Nanobody variants against a YueH-like protein

Target, a YueH-like protein from Bacillaceae: MKIRKTTILNKQEDLYIYENKKDDYFVVAVPVLEWSTYFTYDDPKDELVSRWSESLNEKVGGEEQAIELALKIFGWTREM

Starting nanobody, numbered sequentially along the chain: QLQLVESGGGLVQAGGSMRLSCAASGFNDDLAVGWHRQAPGKQRELVAKILDIYTVYDDSVKGRFTISRDNTKNTVYLQMNSLKVEDTAVYYCAAYDVTSDVEEDYWGQGTQVTVSS

Computed backbone of the complex, before any changes:
């Protein structure tokens, strides 16, 4: 499990990434936002980013911040 | 170090169109690129940003400005239509890596856009 740090609402916050390599899935959690997601390698990027940005929108102060965080999550899970 | 070079600014009549270009020394899928502007006596403000295929616009330019990206040319464009005198500003290209652990923005030198009535 990896911990990433990102700025959310002008504060540095922790983001937790769990990869299960045996069963090929991810769990990502952002505790300060009470937000989490489950996805697999089969989920298309655009569907994930769209879904995550929609669910994050009201939590992170707007559309731009939600899209940016969603892209960070996707990019970090591809670096694993 | 990422280098950004703006071009395409100048003088245009109100109601006219202009396209700004931002050439980058290199692109990757994690690079966010935006246009900012600063009018005399005002703070610099975001105009438009492109993150991968996703675009975000300031409300004052929605429907008039279009940001786009050409990865084969490492260039981001700002197409500005229906220009108003209020759009007069220095326009800056800025970029950052969305996934970088280091929050570092790269800025161009700016290009003047002047809209005359």
């Amino acid at each position: 499990m990896k911990i990433r740090k990102t700025t959310i609402l002008n504060k540095q916050e922790d983001l937790y990434i769990y990869e299960n390599k045996k069963d090929d899935y991810f769990v990502v959690a952002v505790p300060v936002l009470e937000w989490s997601t489950y996805f697999t390698y089969d989920d298309p990027k655009d569907e994930l980013v769209s879904r995550w940005s929609e669910s994050l929108n009201e939590k992170v102060g707007g559309e731009e911040q939600a899209i940016e965080l969603a892209l960070k999550i996707f990019g970090w899970t591809r670096e694993m | 170090q990422l280098q950004l070079v703006e071009s395409g600014g100048g003088l245009v009549q109100a109601g006219g169109s202009m396209r700004l270009s931002c050439a980058a020394s290199g692109f990757n899928d994690d690079l966010a690129v935006g246009w900012h502007r600063q009018a005399p006596g005002k703070q610099r403000e975001l105009v438009a940003k492109i993150l991968d295929i996703y675009t975000v616009y300031d409300d004052s330019v929605k429907g008039r400005f279009t940001i786009s990206r050409d990865n084969t040319k490492n260039t981001v464009y700002l197409q500005m239509n229906s220009l108003k005198v209020e759009d007069t500003a220095v326009y800056y290209c800025a970029a950052y890596d969305v996934t970088s652990d280091v929050e570092e923005d790269y800025w161009g030198q700016g290009t003047q856009v002047t809209v005359s009535s």

All structures and all changes in binding here come from computation, and none is measured.

Trial 1. Quick pass on D52S+V56T: it seems to hurt predicted binding badly. In CDR2 of the parent, here the starting design, D52 forms a salt bridge with target K45 and rests against L71, while binder V56 touches target E64. Serine gives up the charge and threonine adds polarity, but the variant cannot be placed reliably, so its contacts are unknown.

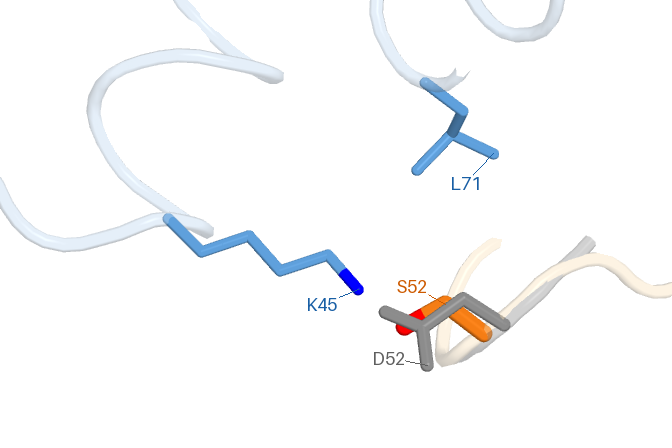
D52S laid onto the parent's pose, with the old side chain gray, the new one orange, and target K45 and L71 blue. These views use one predicted model apiece and draw its polar contacts as dashes; the discussion ignores those that don't recur across predictions.

Trial 2. It seems that L51V+Y54F, when placed in the parent, is strongly unfavorable to modelled binding. These CDR2 residues lie against target helices, L51 on E68 and L71, and Y54 on V49 and I67. Both replacements are conservative, one shortening a side chain and the other removing a hydroxyl, yet no dependable pose emerges to show which matters.

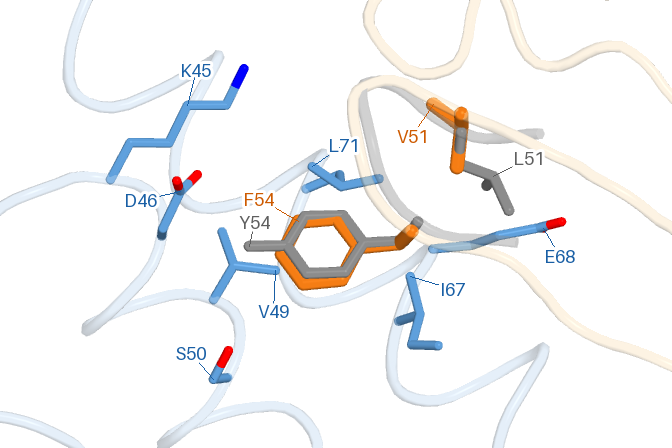
L51V+Y54F near target D46, V49, I67, E68 and L71.

Trial 3. Entry for Y96K+V98Y; relative to the parent, predicted binding is about unchanged. In CDR3, K96 trades tyrosine's hydrogen bond to target E68 for a salt bridge, but sits near the like charge of target K72. Binder Y98 covers target E68 and L71, where valine covers L71 and K72. Binder E103 gains a salt bridge to target K72, while binder T99 loses its packing on target G75 and W76. Gains and losses may cancel, and the parent stays.

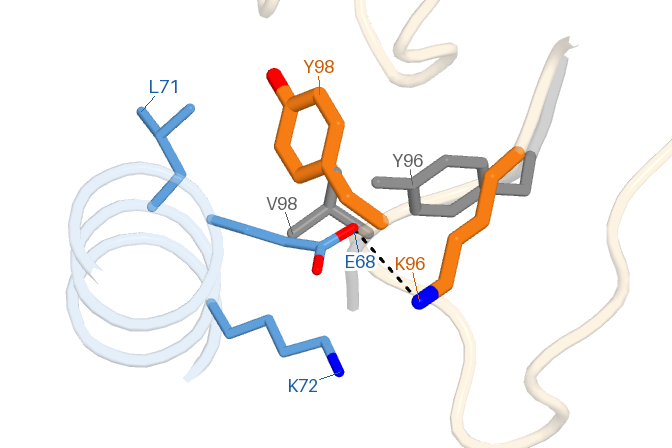
Y96K+V98Y beside target E68, L71 and K72.

Trial 4. With T99L+D101E, the binder is expected to bind much more tightly. In CDR3, L99 drops threonine's hydrogen bond to target E79, but adds K72 to its packing on G75 and W76 and keeps the backbone hydrogen bond to W76. Binder E101 retains the salt bridge to target R4, now also lying against R4 and W76 and hydrogen bonding to the K5 backbone. Binder V98 loses target L71. More nonpolar surface and a longer reach plausibly help, though their shares are unknown. This variant becomes the parent.

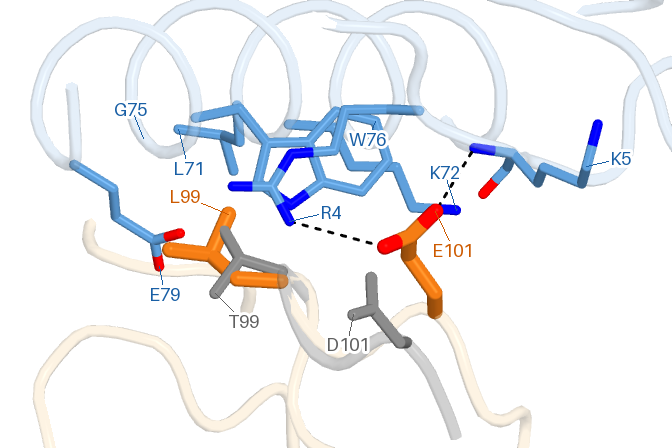
T99L+D101E among target R4, K5, K72, G75, W76 and E79.

Trial 5. Quick pass on L51T+Y54W: it seems to hurt computed binding severely. Threonine puts a short, polar group where binder L51 meets target E68 and L71. Tryptophan enlarges the ring that lies across target V49, I67 and L71 in the parent. Either could spoil a close fit, but no trustworthy pose is available to check.

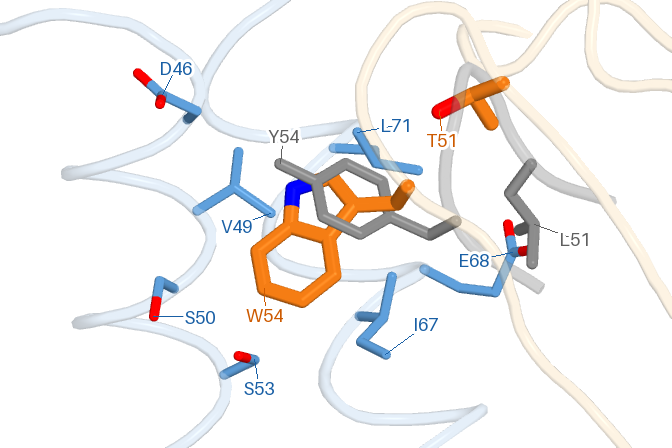
L51T+Y54W with target V49, I67, E68 and L71.

Trial 6. It seems that Y54G+L99I, placed in the parent, is very unfavorable to predicted binding. Glycine removes the ring covering target V49, I67 and L71, and isoleucine moves the branch point of the side chain covering target K72, G75 and W76. Lost packing is a reasonable guess, although the binder's placement is uncertain.

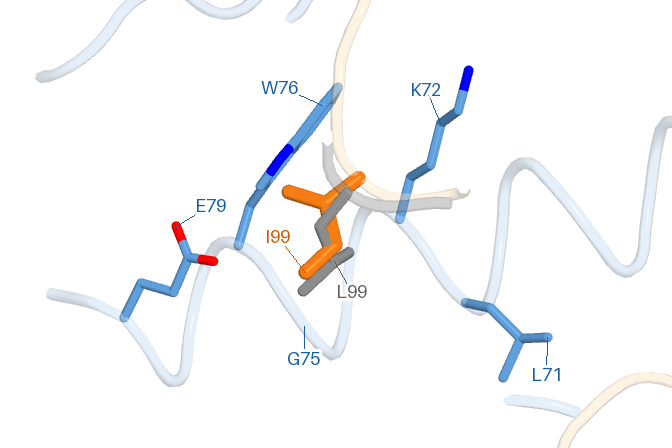
L99I laid onto the parent's pose, near target K72, G75 and W76.

Trial 7. Entry for V98W+L99N; relative to the parent, modelled binding deteriorates sharply. A bulky indole replaces the valine touching target K72, and a polar amide replaces the leucine on target K72, G75 and W76. Crowding or the cost of burying an amide may be responsible, but the model settles on no clear pose.

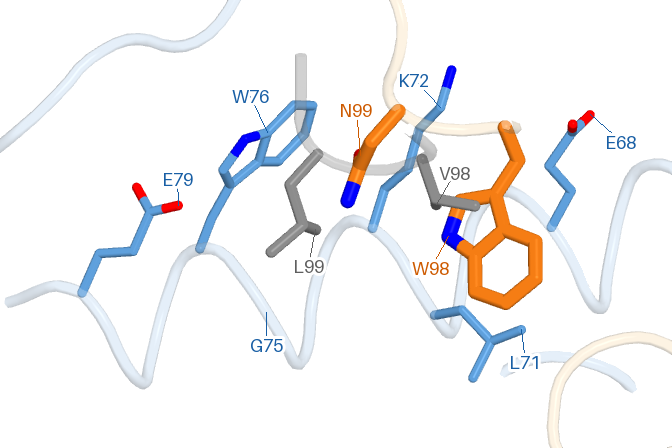
V98W+L99N with target L71, K72, G75 and W76.

Trial 8. With Y96H+L99V, the binder is expected to bind less tightly. H96 keeps the hydrogen bond and packing with target E68. The shorter V99 holds target G75 and W76 but no longer reaches K72, and binder E101 loses its bond to the target K5 backbone. New contacts elsewhere, including a salt bridge from binder K49 to target E68, apparently do not compensate.

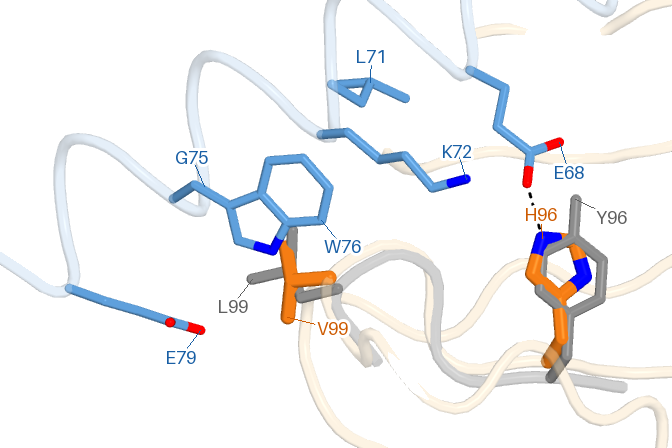
Y96H+L99V near target E68, K72, G75 and W76.

Trial 9. Quick pass on Y54D+L99T: it seems to hurt predicted binding. The binder adopts a different pose, in which neither new residue holds a lasting contact with the target. Threonine at 99 is compatible with the starting pose, so the shift may owe more to aspartate, whose charge is a poor match for target V49, I67 and L71.

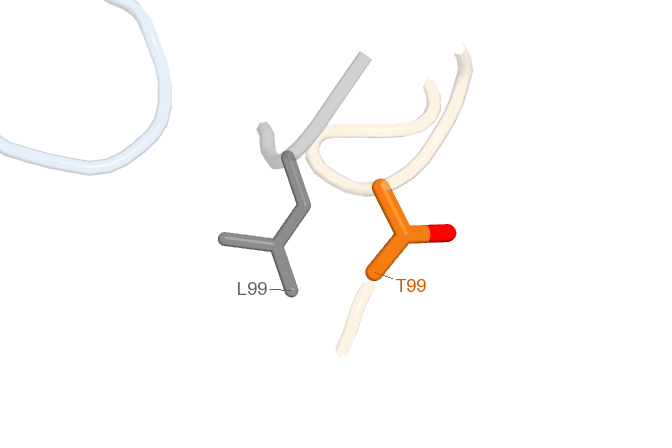
L99T with the parent laid onto the new pose, and no target residue close enough to draw.

Trial 10. It seems that D52G+V56Y, when placed in the parent, is highly unfavorable to computed binding. Y56 still touches target E64, as valine does, but G52 loses both the salt bridge to target K45 and the contact with L71. Target E68 gains a salt bridge from binder K49 and loses packing from binder L51. The missing aspartate is the likelier cause, though it is not tested alone.

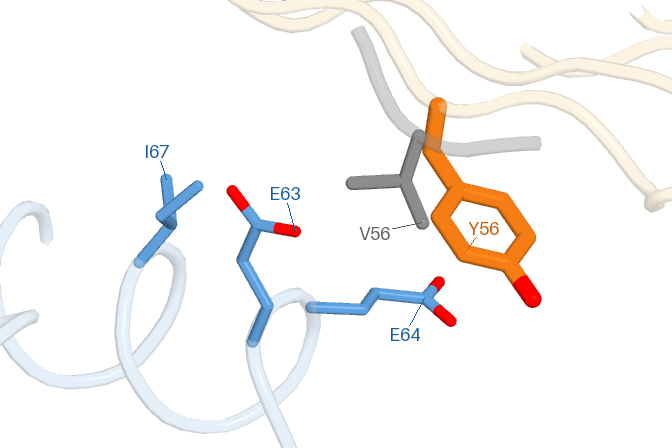
V56Y beside target E63, E64 and I67.

Trial 11. Entry for Y96R+V98S; relative to the parent, predicted binding deteriorates. R96 replaces tyrosine's hydrogen bond and packing at target E68 with a salt bridge. S98 only grazes target K72, on which valine rests, and binder L99 loses K72 too. Thinner packing there may outweigh new hydrogen bonds from binder E103 to target T6 and the T7 backbone.

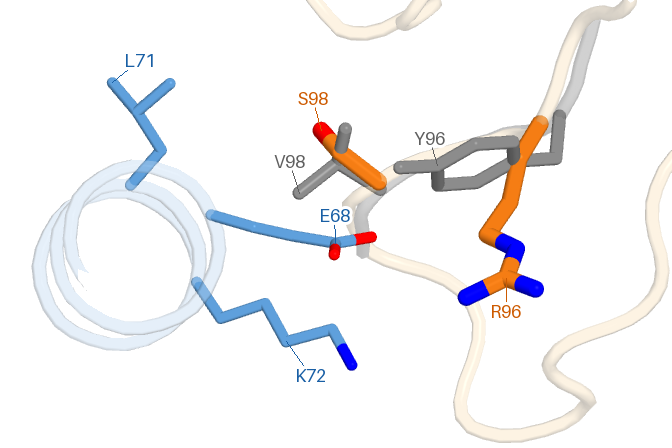
Y96R+V98S with target E68, L71 and K72.

Trial 12. With Y96R+V98I, the binder is expected to bind more tightly. R96 again pairs with target E68, while I98 extends valine's contact with target K72 to L71. Binder V56 picks up target E63, and binder E103 picks up target T6. Only position 98 differs from trial 11, so isoleucine is favored over serine, probably for its nonpolar bulk against the helix. Arginine's own contribution is unresolved. Both replacements pass into the parent.

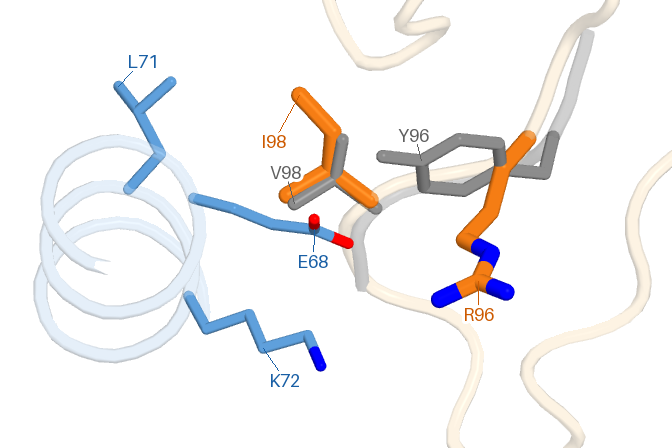
Y96R+V98I with target E68, L71 and K72.

Trial 13. Quick pass on D52Y+E103Y: it seems to hurt modelled binding greatly. Y52 hydrogen bonds to target D46 and lies on V49, I67 and L71, but gives up the K45 salt bridge. In CDR3, Y103 loses glutamate's contacts with target T6, T7 and K72. Binder D29 now pairs with target K45, while binder Y54 and V56 lose packing. The new ring's contacts appear not to cover these losses.

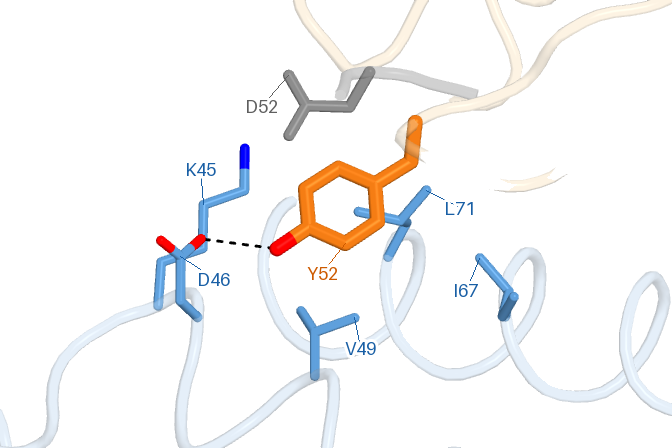
D52Y among target K45, D46, V49, I67 and L71.

Trial 14. It seems that D52L+E101Q, placed in the parent, is strongly unfavorable to predicted binding. L52 merely brushes target K45. Q101 keeps the hydrogen bond to the target K5 backbone but loses the R4 salt bridge and the packing on R4 and W76. Binder K49, L51 and V56 also shed contacts. Both replacements roughly preserve size, which suggests that the lost charges matter.

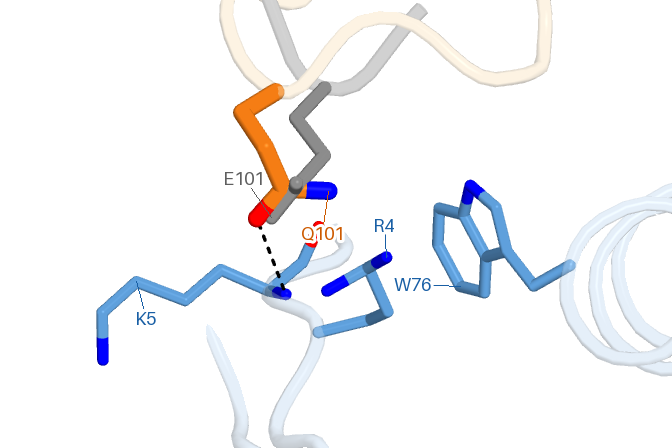
E101Q beside target R4, K5 and W76.

Trial 15. Entry for D52G+E101D; relative to the parent, computed binding deteriorates steeply. G52 leaves target K45 and L71. D101 is still acidic but scarcely reaches target R4, and binder L99 loses its backbone hydrogen bond to target W76. Aspartate at 101 does pair with R4 in the starting design, so its shorter length is at most part of the explanation.

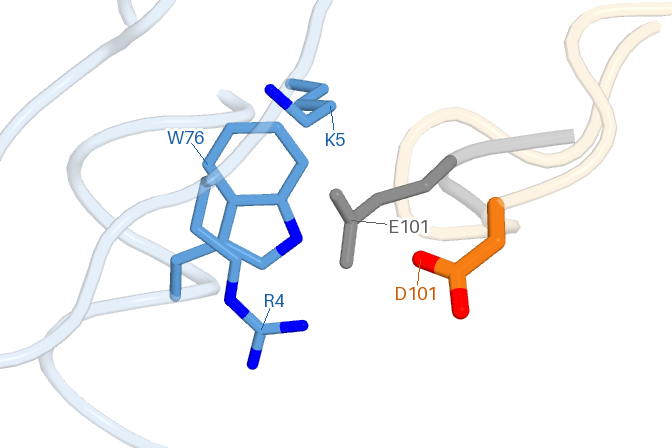
E101D beside target R4, K5 and W76.

Trial 16. With L31I+E103R, the binder is expected to bind more tightly. Position 31, in CDR1, makes no lasting target contact before or after. R103 stays against target T7 and hydrogen bonds to N10, giving up glutamate's bonds to T6, T7 and K72. Binder E101 gains packing on target K5, while binder L99 loses target K72. These contacts do not clearly explain the gain. The pair is carried forward as the parent.

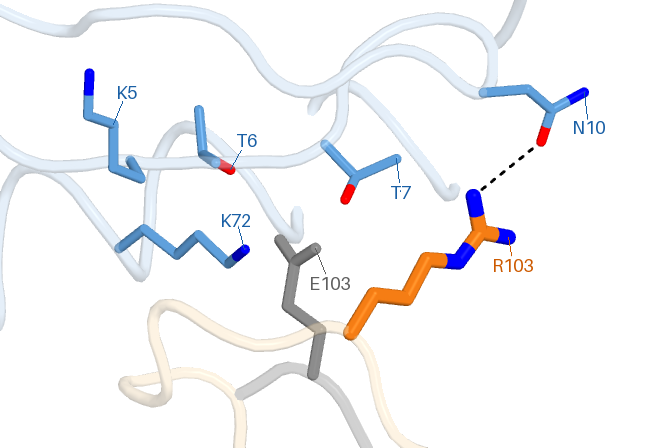
E103R near target T6, T7, N10 and K72.

Trial 17. Quick pass on D52Y+E101Q: it seems to hurt predicted binding badly. Y52 lies against target K45 and L71 and hydrogen bonds to D46. Q101 still touches target R4 and bonds to the K5 backbone, but leaves W76. Nearby packing is both gained and lost. Both salt bridges disappear, as in trial 14, and neutral contacts look like poor substitutes.

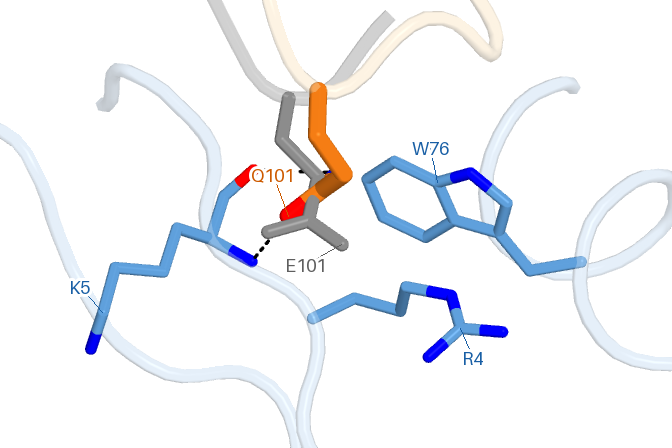
E101Q with target R4, K5 and W76.

Trial 18. It seems that D52G+R103Y, when placed in the parent, is unfavorable to modelled binding. G52 again gives up target K45 and L71, while Y103 stays on target T7 without arginine's hydrogen bond to N10. Either loss could contribute, and the parent is kept.

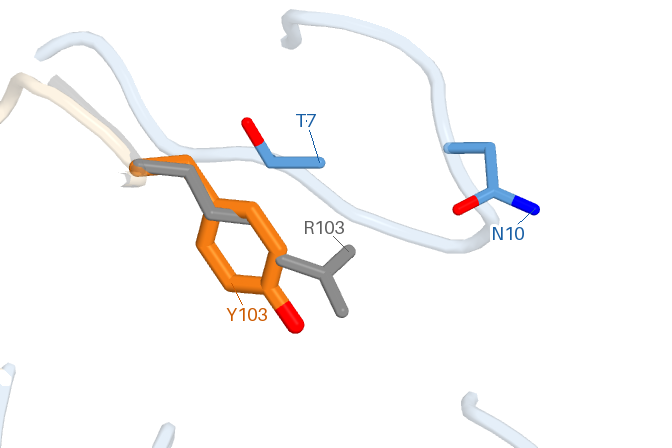
R103Y beside target T7 and N10.

The best design overall is that of trial 16, carrying L31I+Y96R+V98I+T99L+D101E+E103R. Its interface is modelled with confidence, and it is predicted to bind far better than the start.

Final sequence: QLQLVESGGGLVQAGGSMRLSCAASGFNDDIAVGWHRQAPGKQRELVAKILDIYTVYDDSVKGRFTISRDNTKNTVYLQMNSLKVEDTAVYYCAARDILSEVREDYWGQGTQVTVSS

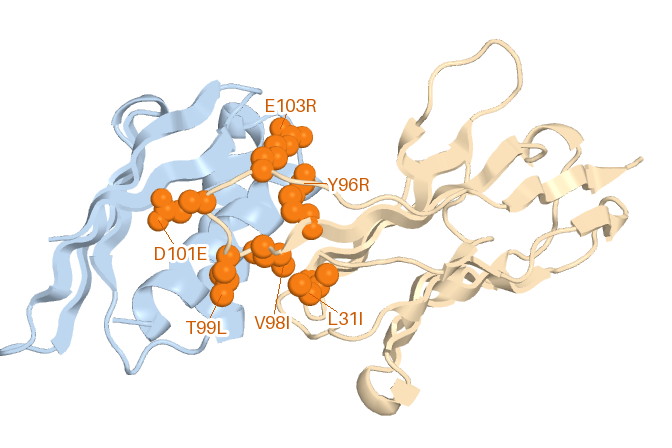
The whole final complex, with the target pale blue, the binder pale orange, and side chains that differ from the start as orange spheres.

For this target, the predictions favor nonpolar packing along the helical surface from I67 to W76, flanked by charge pairs. In binder CDR2, they favor aspartate at 52 for target K45, leucine at 51 on target I67 and E68, and tyrosine at 54, which covers target V49, I67 and L71 and hydrogen bonds to D46. Binder K49, never varied, pairs with target E64, and binder V56 rests on target E63 and E64.

In CDR3, they favor sizeable aliphatic side chains: isoleucine at 98 for target L71 and K72, and leucine at 99 for target G75 and W76. Glutamate at 101 engages target R4, K5 and W76. Position 96 reaches target E68 with several side chains, arginine among them, and arginine at 103 meets target T7 and N10, though neither arginine's benefit is isolated.

The predictions disfavor removing the acid at binder position 52 or 101, altering 51 or 54, and putting small or polar residues at 98 or 99. Every variant lacking D52 fares worse, but all replacements come in pairs, so most of these single-position preferences remain inferences.